On one helix of this target an aspartate stands out, a negative charge sharing its stretch of surface with a tyrosine, an alanine and an isoleucine. A binder here has to deal with a charge and with greasy neighbors at once. The target is a TerB family tellurite resistance protein from Bacillota, and the binder is a nanobody. Everything below, structures and outcomes alike, is a computed prediction, and nothing has been measured.

Target sequence: MKQVQKIAYVKALMYIAAADENVDETERQQFTQLGDLYGLTDSEISQVADSVIKKEESLESILGNITDRSTQLLLMYDLMAICYVDNNYSLAEKNNMRTITRIMGIEEAKLIEMESVMEESVTLHKKINSILEKQGDAQNENW
Starting nanobody: DVQLVESGGGLVQPGGSLRLSCAASESILFLYIMAWYRQGPGEQRELVAVIRAGGGPLYADSVKGRFTISRDNAKNMVYLLMSNLRPEDTAVYYCNRLGGKPWGQGTQVTVSS

The predicted pose of the binder on its target:
């Protein structure tokens, strides 16, 4: 992945993770560390954090630097995973994902397919637990 | 909220290995970007490794080549295999979803001769 794409990728993740919430110092530090893991320089990390927090850059501008379909699809999947953080894929988050998909030029049908896979995965995992006849809550065995 | 319990820490000699475990209260770990963090004495919590829902793992430079993050979705577990441990790896290790706020108690790793 080219450096400009890594920067845009991390910006997009931070943009969705910070969705309309105030970003505190702990969250800022986590975004900084995420940028480092993606191979951003310290200067690039500072610019990304400032851009997202100050809302200096549009989604169109951020996503315009991610041009290959495979990276776009991976980003869509990772962004959706962040949206499921509270186990509540809200209408607002769904609308955001639809907007992001449109901006990247990915067909809406692909987004619907990904949403279906996410929902089916939750259902499948519950079925596997039922088949295995897990005694009590899994939390009690490992928690 | 997903509750997370870390385990597998302990005292180990330099060059040793440990496998940390993170058990979740719900069967949704495969949906999240899961992460291991660590916090040394008097230090801020730092991100060590992530495992992405749709991609491969990423590591901090300080642990790259020595640590391996993995997940077992059937068991609802995330692991951190730590190899070639060094004294500077001494910390309380935490797992969480990326962006998650409630932290578990963590598991202490102490690397000392």

The aspartate is the target's Asp78, and its neighbors are Tyr77, Ala81 and Ile82. Around them lie more nonpolar side chains, including Leu13, Ala17, Phe31 and Leu34, along with polar ones such as Gln30 and Asn87. Binder residues are counted straight along the chain shown, not by an antibody numbering scheme. Each mutant below is compared with the current lead, which at first is the starting nanobody. The model does not place that nanobody on the target reliably, so its contacts cannot be listed.

What happens with Ile33→Tyr? Binder residue 33 sits in CDR1. The edit swaps a nonpolar, medium-sized side chain for a larger aromatic one with a hydroxyl. What Ile33 touches in the current lead is unknown.

Result: The edit is disfavored by the calculation, and the current lead stays. The mutant has no reliable placement either, so the contacts offer no explanation.

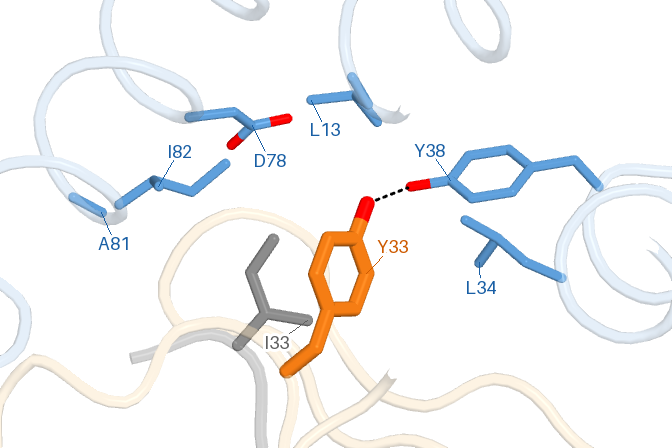
Ile33→Tyr in close-up, with the old side chain in gray, the new one in orange and the target's Leu13, Leu34, Tyr38, Asp78, Ala81 and Ile82 in blue. Throughout, dashed lines are the polar contacts of just the one model drawn; only those that persist from model to model count as bonds in the text.

What happens with Ala53→Met? Binder residue 53 is in CDR2. A very small side chain becomes a long, flexible, nonpolar one. Again, the contacts of the old residue are not known.

Result: This mutant underperforms the current lead in silico, and the edit is dropped. With neither complex reliably placed, the cause stays open.

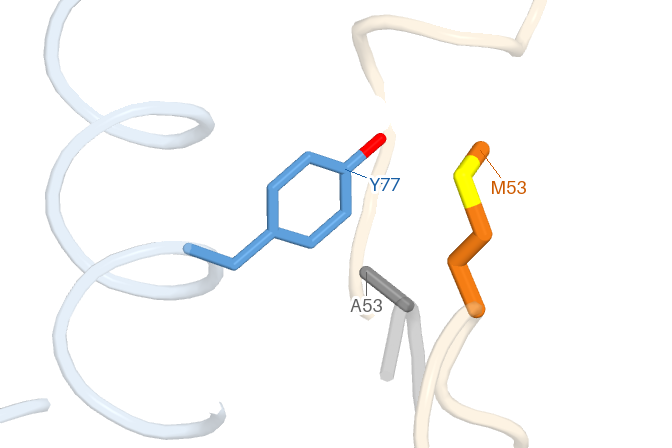
Ala53→Met in close-up near the target's Tyr77, with the old binder laid onto the new pose.

What happens with Leu58→Gln? Binder residue 58 lies near the end of CDR2. The edit keeps a side chain of similar size but makes it polar. The current lead still gives no dependable contacts for Leu58.

Result: A predicted loss, so Leu58 remains. The models do not show why, because the binder's position is still unsettled.

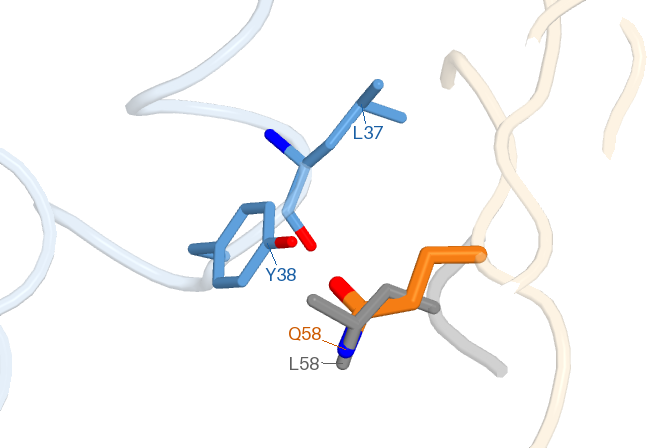
Leu58→Gln in close-up, with the target's Leu37 and Tyr38.

What happens with Gly99→Phe? Binder residue 99 is in CDR3. Glycine has no side chain to offer a partner, while phenylalanine brings a large, nonpolar ring. The current lead shows no trustworthy contact here.

Result: The mutant outperforms the current lead in silico by a wide margin and becomes the new lead. The model now places the binder with contacts that can be read: binder Phe99 rests against the target's Ala17, Gln30, Phe31 and Ile82. A likely reason is that the ring supplies nonpolar surface to a mostly nonpolar patch, where glycine supplies almost none.

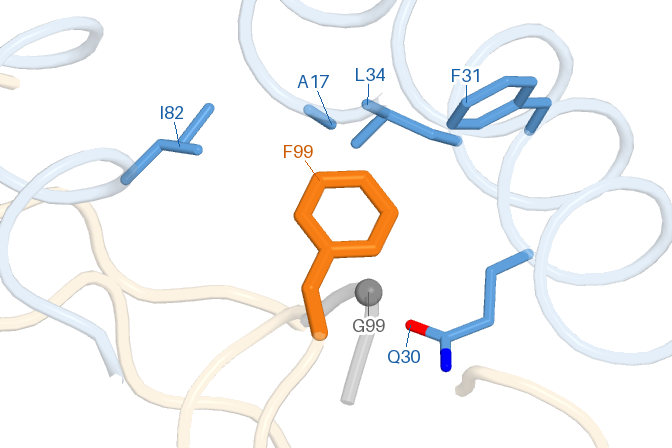
Gly99→Phe in close-up, with the target's Ala17, Gln30, Phe31, Leu34 and Ile82.

What happens with Phe99→Tyr? This edit returns to the same CDR3 position. In the current lead, binder Phe99 lies against the target's Ala17, Gln30, Phe31 and Ile82. Tyrosine keeps the aromatic ring and adds a hydroxyl.

Result: The edit is predicted to be deleterious, and Phe99 is kept. Binder Tyr99 meets the same four target residues, but the hydrogen bond from the binder's Tyr37 to the target's Gln30 disappears. The added polar group may suit this largely nonpolar patch less well.

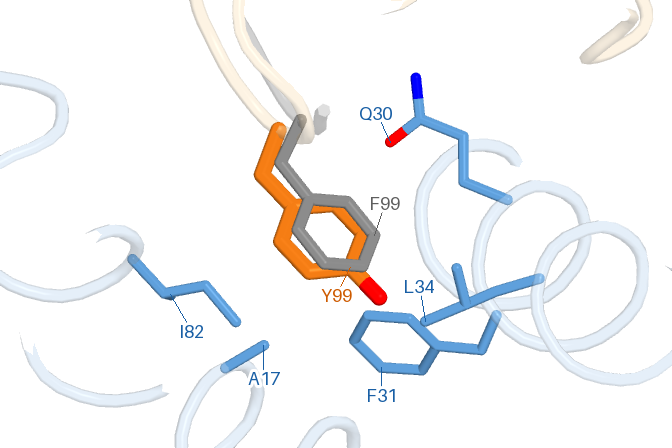
Phe99→Tyr in close-up, with the target's Ala17, Gln30, Phe31, Leu34 and Ile82.

What happens with Leu31→Lys and Phe99→Val together? In the current lead, binder Leu31 in CDR1 sits against the target's Met118 and Ser121, while Phe99 in CDR3 covers Ala17, Gln30, Phe31 and Ile82. One edit introduces a positive charge, and the other replaces a ring with a small nonpolar side chain.

Result: Strongly disfavored by the calculation, so neither edit is carried forward. The whole binder shifts. Lys31 contacts the target's Tyr84 and Met118 and hydrogen-bonds to Asn87, but Val99 only grazes Ala17, Glu27 and Gln30. The binder's Lys101 gains a salt bridge with the target's Asp24, while Tyr32 loses its hydrogen bond to Asn87 and Arg97 loses one to the backbone of Val85. Valine's smaller size may contribute to the loss, but the two edits cannot be separated.

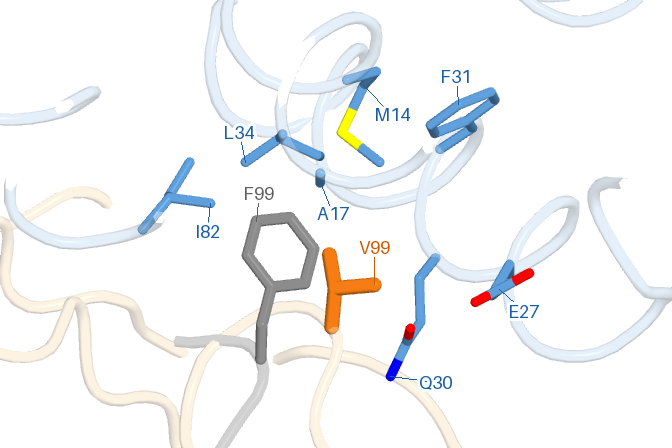
Phe99→Val in close-up, with the target's Met14, Ala17, Glu27, Gln30, Phe31, Leu34 and Ile82.

What happens with Tyr32→Phe and Arg52→Glu together? In the current lead, binder Tyr32 in CDR1 touches the target's Val85 and hydrogen-bonds to Asn87. Binder Arg52 in CDR2 lies against Asp78. The first edit removes a hydroxyl, and the second reverses a charge.

Result: The pair is predicted to be neutral, so the current lead stays. Phe32 makes only slight contact with Ala81 and Val85. Glu52 hydrogen-bonds to the target's Tyr38 but brings a second negative charge close to Asp78, and the backbone of the binder's Ala53 gains a hydrogen bond to Asp78. These gains and losses may roughly cancel, though the pair does not show what each edit does alone.

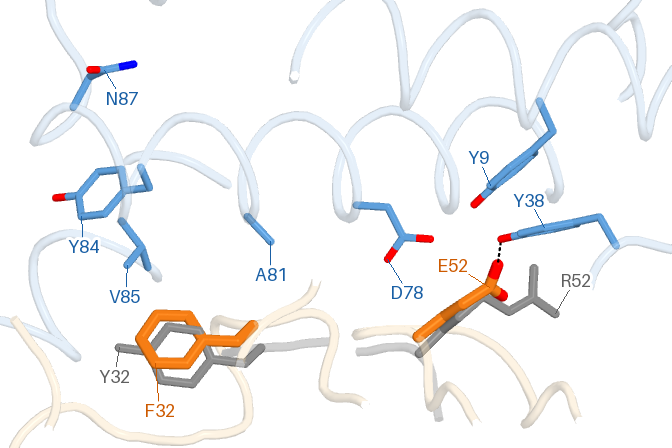
Tyr32→Phe and Arg52→Glu in close-up, with the target's Tyr9, Tyr38, Asp78, Ala81, Tyr84, Val85 and Asn87.

What happens with Leu31→Ile and Gly54→Ser together? In the current lead, binder Leu31 in CDR1 contacts the target's Met118 and Ser121. Binder Gly54 in CDR2 makes only faint contact with Leu74, Tyr77 and Asp78. The first edit changes the shape of a nonpolar side chain, and the second adds a small hydroxyl.

Result: A predicted gain, and both edits are carried into the new lead. Ile31 reaches the target's Tyr84, Met118 and Val122. Ser54 settles against Leu74 and Tyr77 and hydrogen-bonds to Asp78 through both its side chain and its backbone. Ala53 adds a backbone hydrogen bond to Asp78, and the binder's Asn76 now contacts His125. A small polar group beside an acid is a plausible help, but the pair leaves each edit's share unknown.

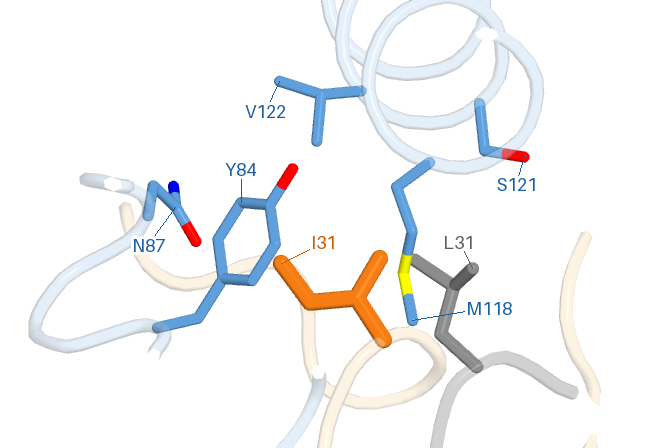
Leu31→Ile in close-up, with the target's Tyr84, Asn87, Met118, Ser121 and Val122.

What happens with Ile28→Pro? Binder residue 28 is in CDR1, where Ile28 lies against the target's Val122 and His125 in the current lead. The edit exchanges one nonpolar side chain for a more compact one.

Result: The edit is favored by the calculation, and this mutant becomes the current lead. Pro28 keeps both contacts and adds Ser121. Nearby, the backbone of the binder's Ser25 gains a hydrogen bond to His125, and the side chain of Ser27 gains one to Asn87. The smaller residue may let this part of the binder sit closer, though that is only an inference.

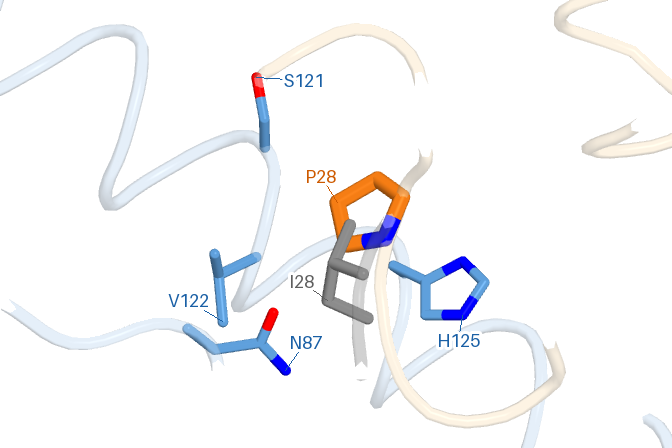
Ile28→Pro in close-up, with the target's Asn87, Ser121, Val122 and His125.

What happens with Ile31→Phe? In the current lead, binder Ile31 in CDR1 rests on the target's Met118. The edit puts a bulkier aromatic ring in its place.

Result: This mutant underperforms in silico, and Ile31 stays. Binder Phe31 still meets Met118, and the binder's Asp1 comes to rest against the target's Asp86. Several other contacts vanish: Ser25 against Gly136, the hydrogen bond from Tyr32 to the backbone of Asn87, and the backbone hydrogen bond from Ala53 to Asp78. The extra bulk may disturb the neighboring contacts.

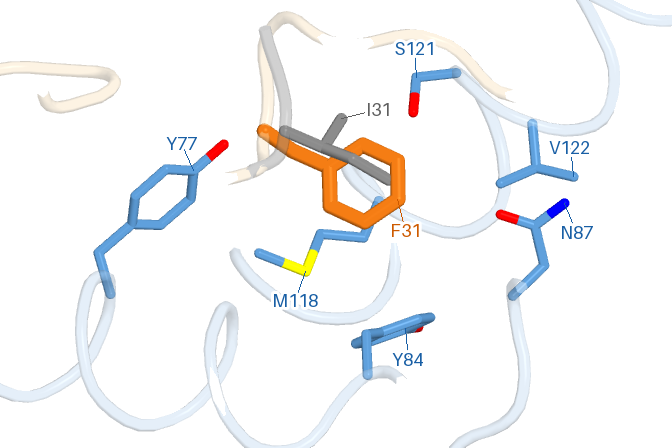
Ile31→Phe in close-up, with the target's Tyr77, Tyr84, Asn87, Met118, Ser121 and Val122.

What happens with Leu58→Ala? The current lead now shows what binder Leu58 does in CDR2: it lies against the target's Leu37 and Tyr38. Alanine is also nonpolar but much smaller.

Result: The calculation sees essentially no difference, and the current lead is unchanged. Ala58 still touches Leu37 and Tyr38. The binder's Arg52 gains contact with Tyr9 and Asp78, and its Leu98 gains contact with Ile82. Those additions may offset the smaller side chain.

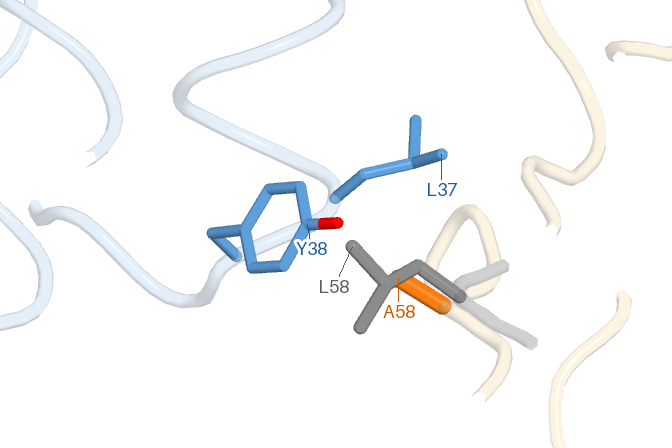
Leu58→Ala in close-up, with the target's Leu37 and Tyr38.

What happens with Ile31→Leu and Phe99→His together? In the current lead, binder Ile31 meets the target's Met118, and binder Phe99 covers Ala17, Gln30, Phe31, Leu34 and Ile82. One edit changes the shape of a nonpolar side chain, while the other trades a nonpolar ring for a polar one.

Result: The pair is predicted to be deleterious, and neither edit is kept. Leu31 touches Met118 and Ser121. His99 hydrogen-bonds to Gln30 but otherwise contacts only Ala17 and Phe31, and the binder's Tyr37 loses its own hydrogen bond to Gln30. The more polar ring may be a poorer match for the nonpolar patch, but the change at residue 31 could also play a part.

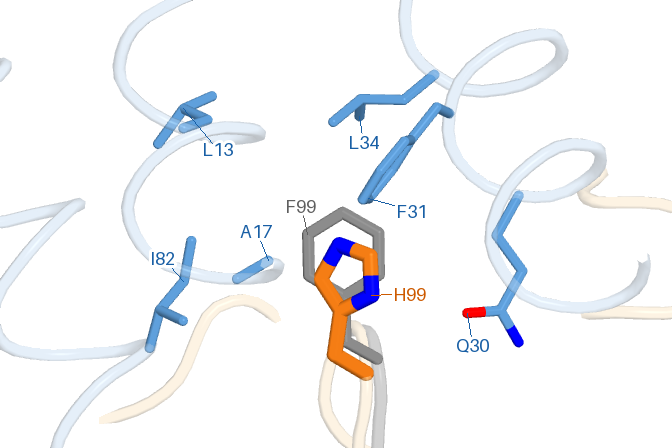
Phe99→His in close-up, with the target's Leu13, Ala17, Gln30, Phe31, Leu34 and Ile82.

What happens with Ser27→Phe? In the current lead, binder Ser27 in CDR1 hydrogen-bonds to the target's Asn87 through its side chain and to His125 through its backbone. Phenylalanine removes the hydroxyl and adds a large ring.

Result: Predicted to be neutral, so Ser27 stays. The backbone bond to His125 survives, but the side chain's bond to Asn87 goes, as do those that the binder's Glu26 and Tyr32 make to the same residue. Tyr32 now rests against Val85. The contacts do not clearly explain why so many lost hydrogen bonds cost so little.

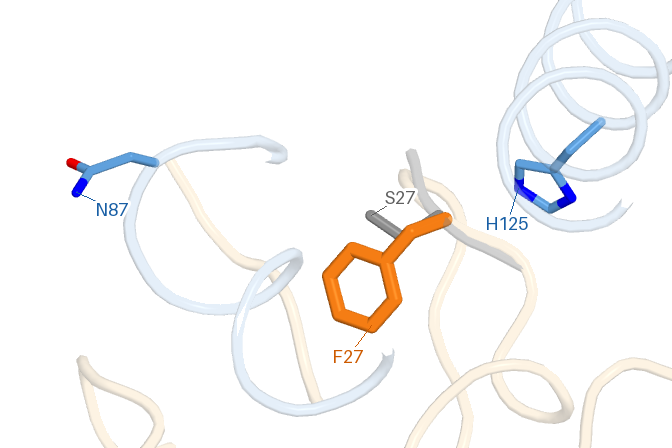
Ser27→Phe in close-up, with the target's Asn87 and His125.

What happens with Ile33→Lys? In the current lead, binder Ile33 in CDR1 lies against the target's Asp78 and Ile82. Lysine is longer and carries a positive charge, opposite to that of Asp78.

Result: A large predicted loss, and Ile33 is retained. Lys33 does form a salt bridge with Asp78 and a hydrogen bond to Tyr38, but contact with Ile82 is gone. Elsewhere, the binder's Tyr37 loses its contact and hydrogen bond with Gln30, and Val5 loses contact with Ala138. A charged side chain is probably a poor replacement for a nonpolar one beside Ile82, even with an acid nearby.

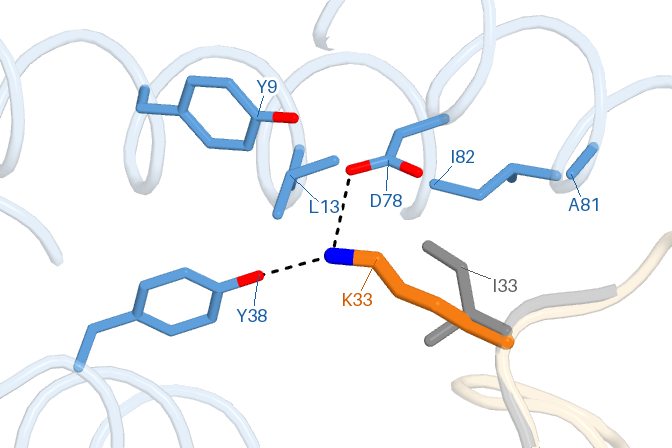
Ile33→Lys in close-up, with the target's Tyr9, Leu13, Tyr38, Asp78, Ala81 and Ile82.

What happens with Arg52→Lys? In the current lead, binder Arg52 in CDR2 makes only light contact with the target's Tyr38 and Asp78. The edit preserves the positive charge.

Result: The calculation finds the two about equal, and Arg52 stays. Lys52 makes the same light contacts, which fits an edit that keeps the charge at a lightly used position.

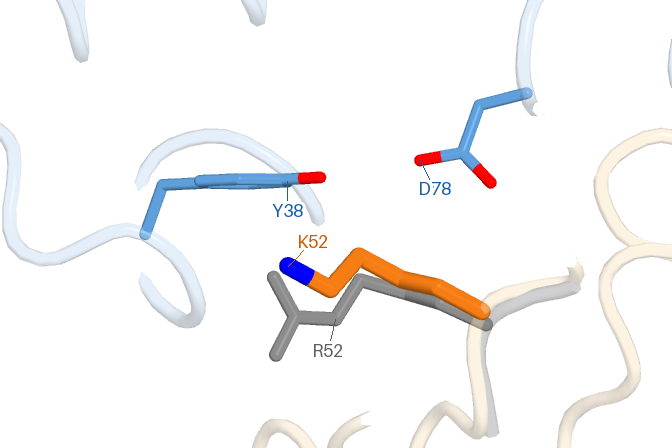
Arg52→Lys in close-up, with the target's Tyr38 and Asp78.

The best design overall is therefore the lead carrying Gly99→Phe, Leu31→Ile, Gly54→Ser and Ile28→Pro. Its predicted advantage over the starting nanobody is large, and its modelled interface is well defined.

Final nanobody: DVQLVESGGGLVQPGGSLRLSCAASESPLFIYIMAWYRQGPGEQRELVAVIRASGGPLYADSVKGRFTISRDNAKNMVYLLMSNLRPEDTAVYYCNRLFGKPWGQGTQVTVSS

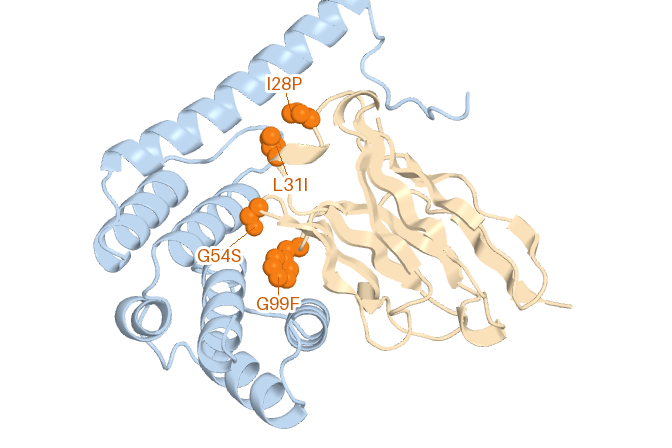
The whole final complex, with the target in pale blue, the binder in pale orange and the side chains that differ from the start as orange spheres.

What does this target want from a binder? Above all, the predictions favor a large, nonpolar aromatic side chain at binder position 99, set against the target's Ala17, Gln30, Phe31, Leu34 and Ile82. Phenylalanine is preferred to glycine and tyrosine in single edits. Valine and histidine also fare worse, but each arrives with a second edit. At position 33, the predictions favor keeping isoleucine beside Asp78 and Ile82. Lysine is heavily disfavored despite its salt bridge, so a nearby acid is not enough reason to place a charge there. Tyrosine is disfavored too, though without a reliable pose to explain it.

Along the CDR1 edge, compact nonpolar residues do best: proline at 28, near Ser121, Val122 and His125, and isoleucine at 31, near Met118. Phenylalanine at 31 is disfavored, while the evidence on leucine and lysine there is blurred by paired edits. In CDR2, serine at 54 can hydrogen-bond to Asp78, but its benefit is not separated from that of isoleucine at 31. Alanine at 53 is preferred to methionine, for reasons the models do not show.

Other positions are more forgiving. Position 52 accepts arginine or lysine equally, and glutamate is neutral in a paired test. Position 58 tolerates alanine against Leu37 and Tyr38, whereas glutamine is disfavored in the starting background. Position 27 tolerates phenylalanine, so hydrogen bonds to Asn87 look helpful at most, not essential. The predictions therefore favor securing the nonpolar contacts at 99 and 33 first, then adding small polar groups near Asp78, and avoiding charge at 33 or extra bulk at 31.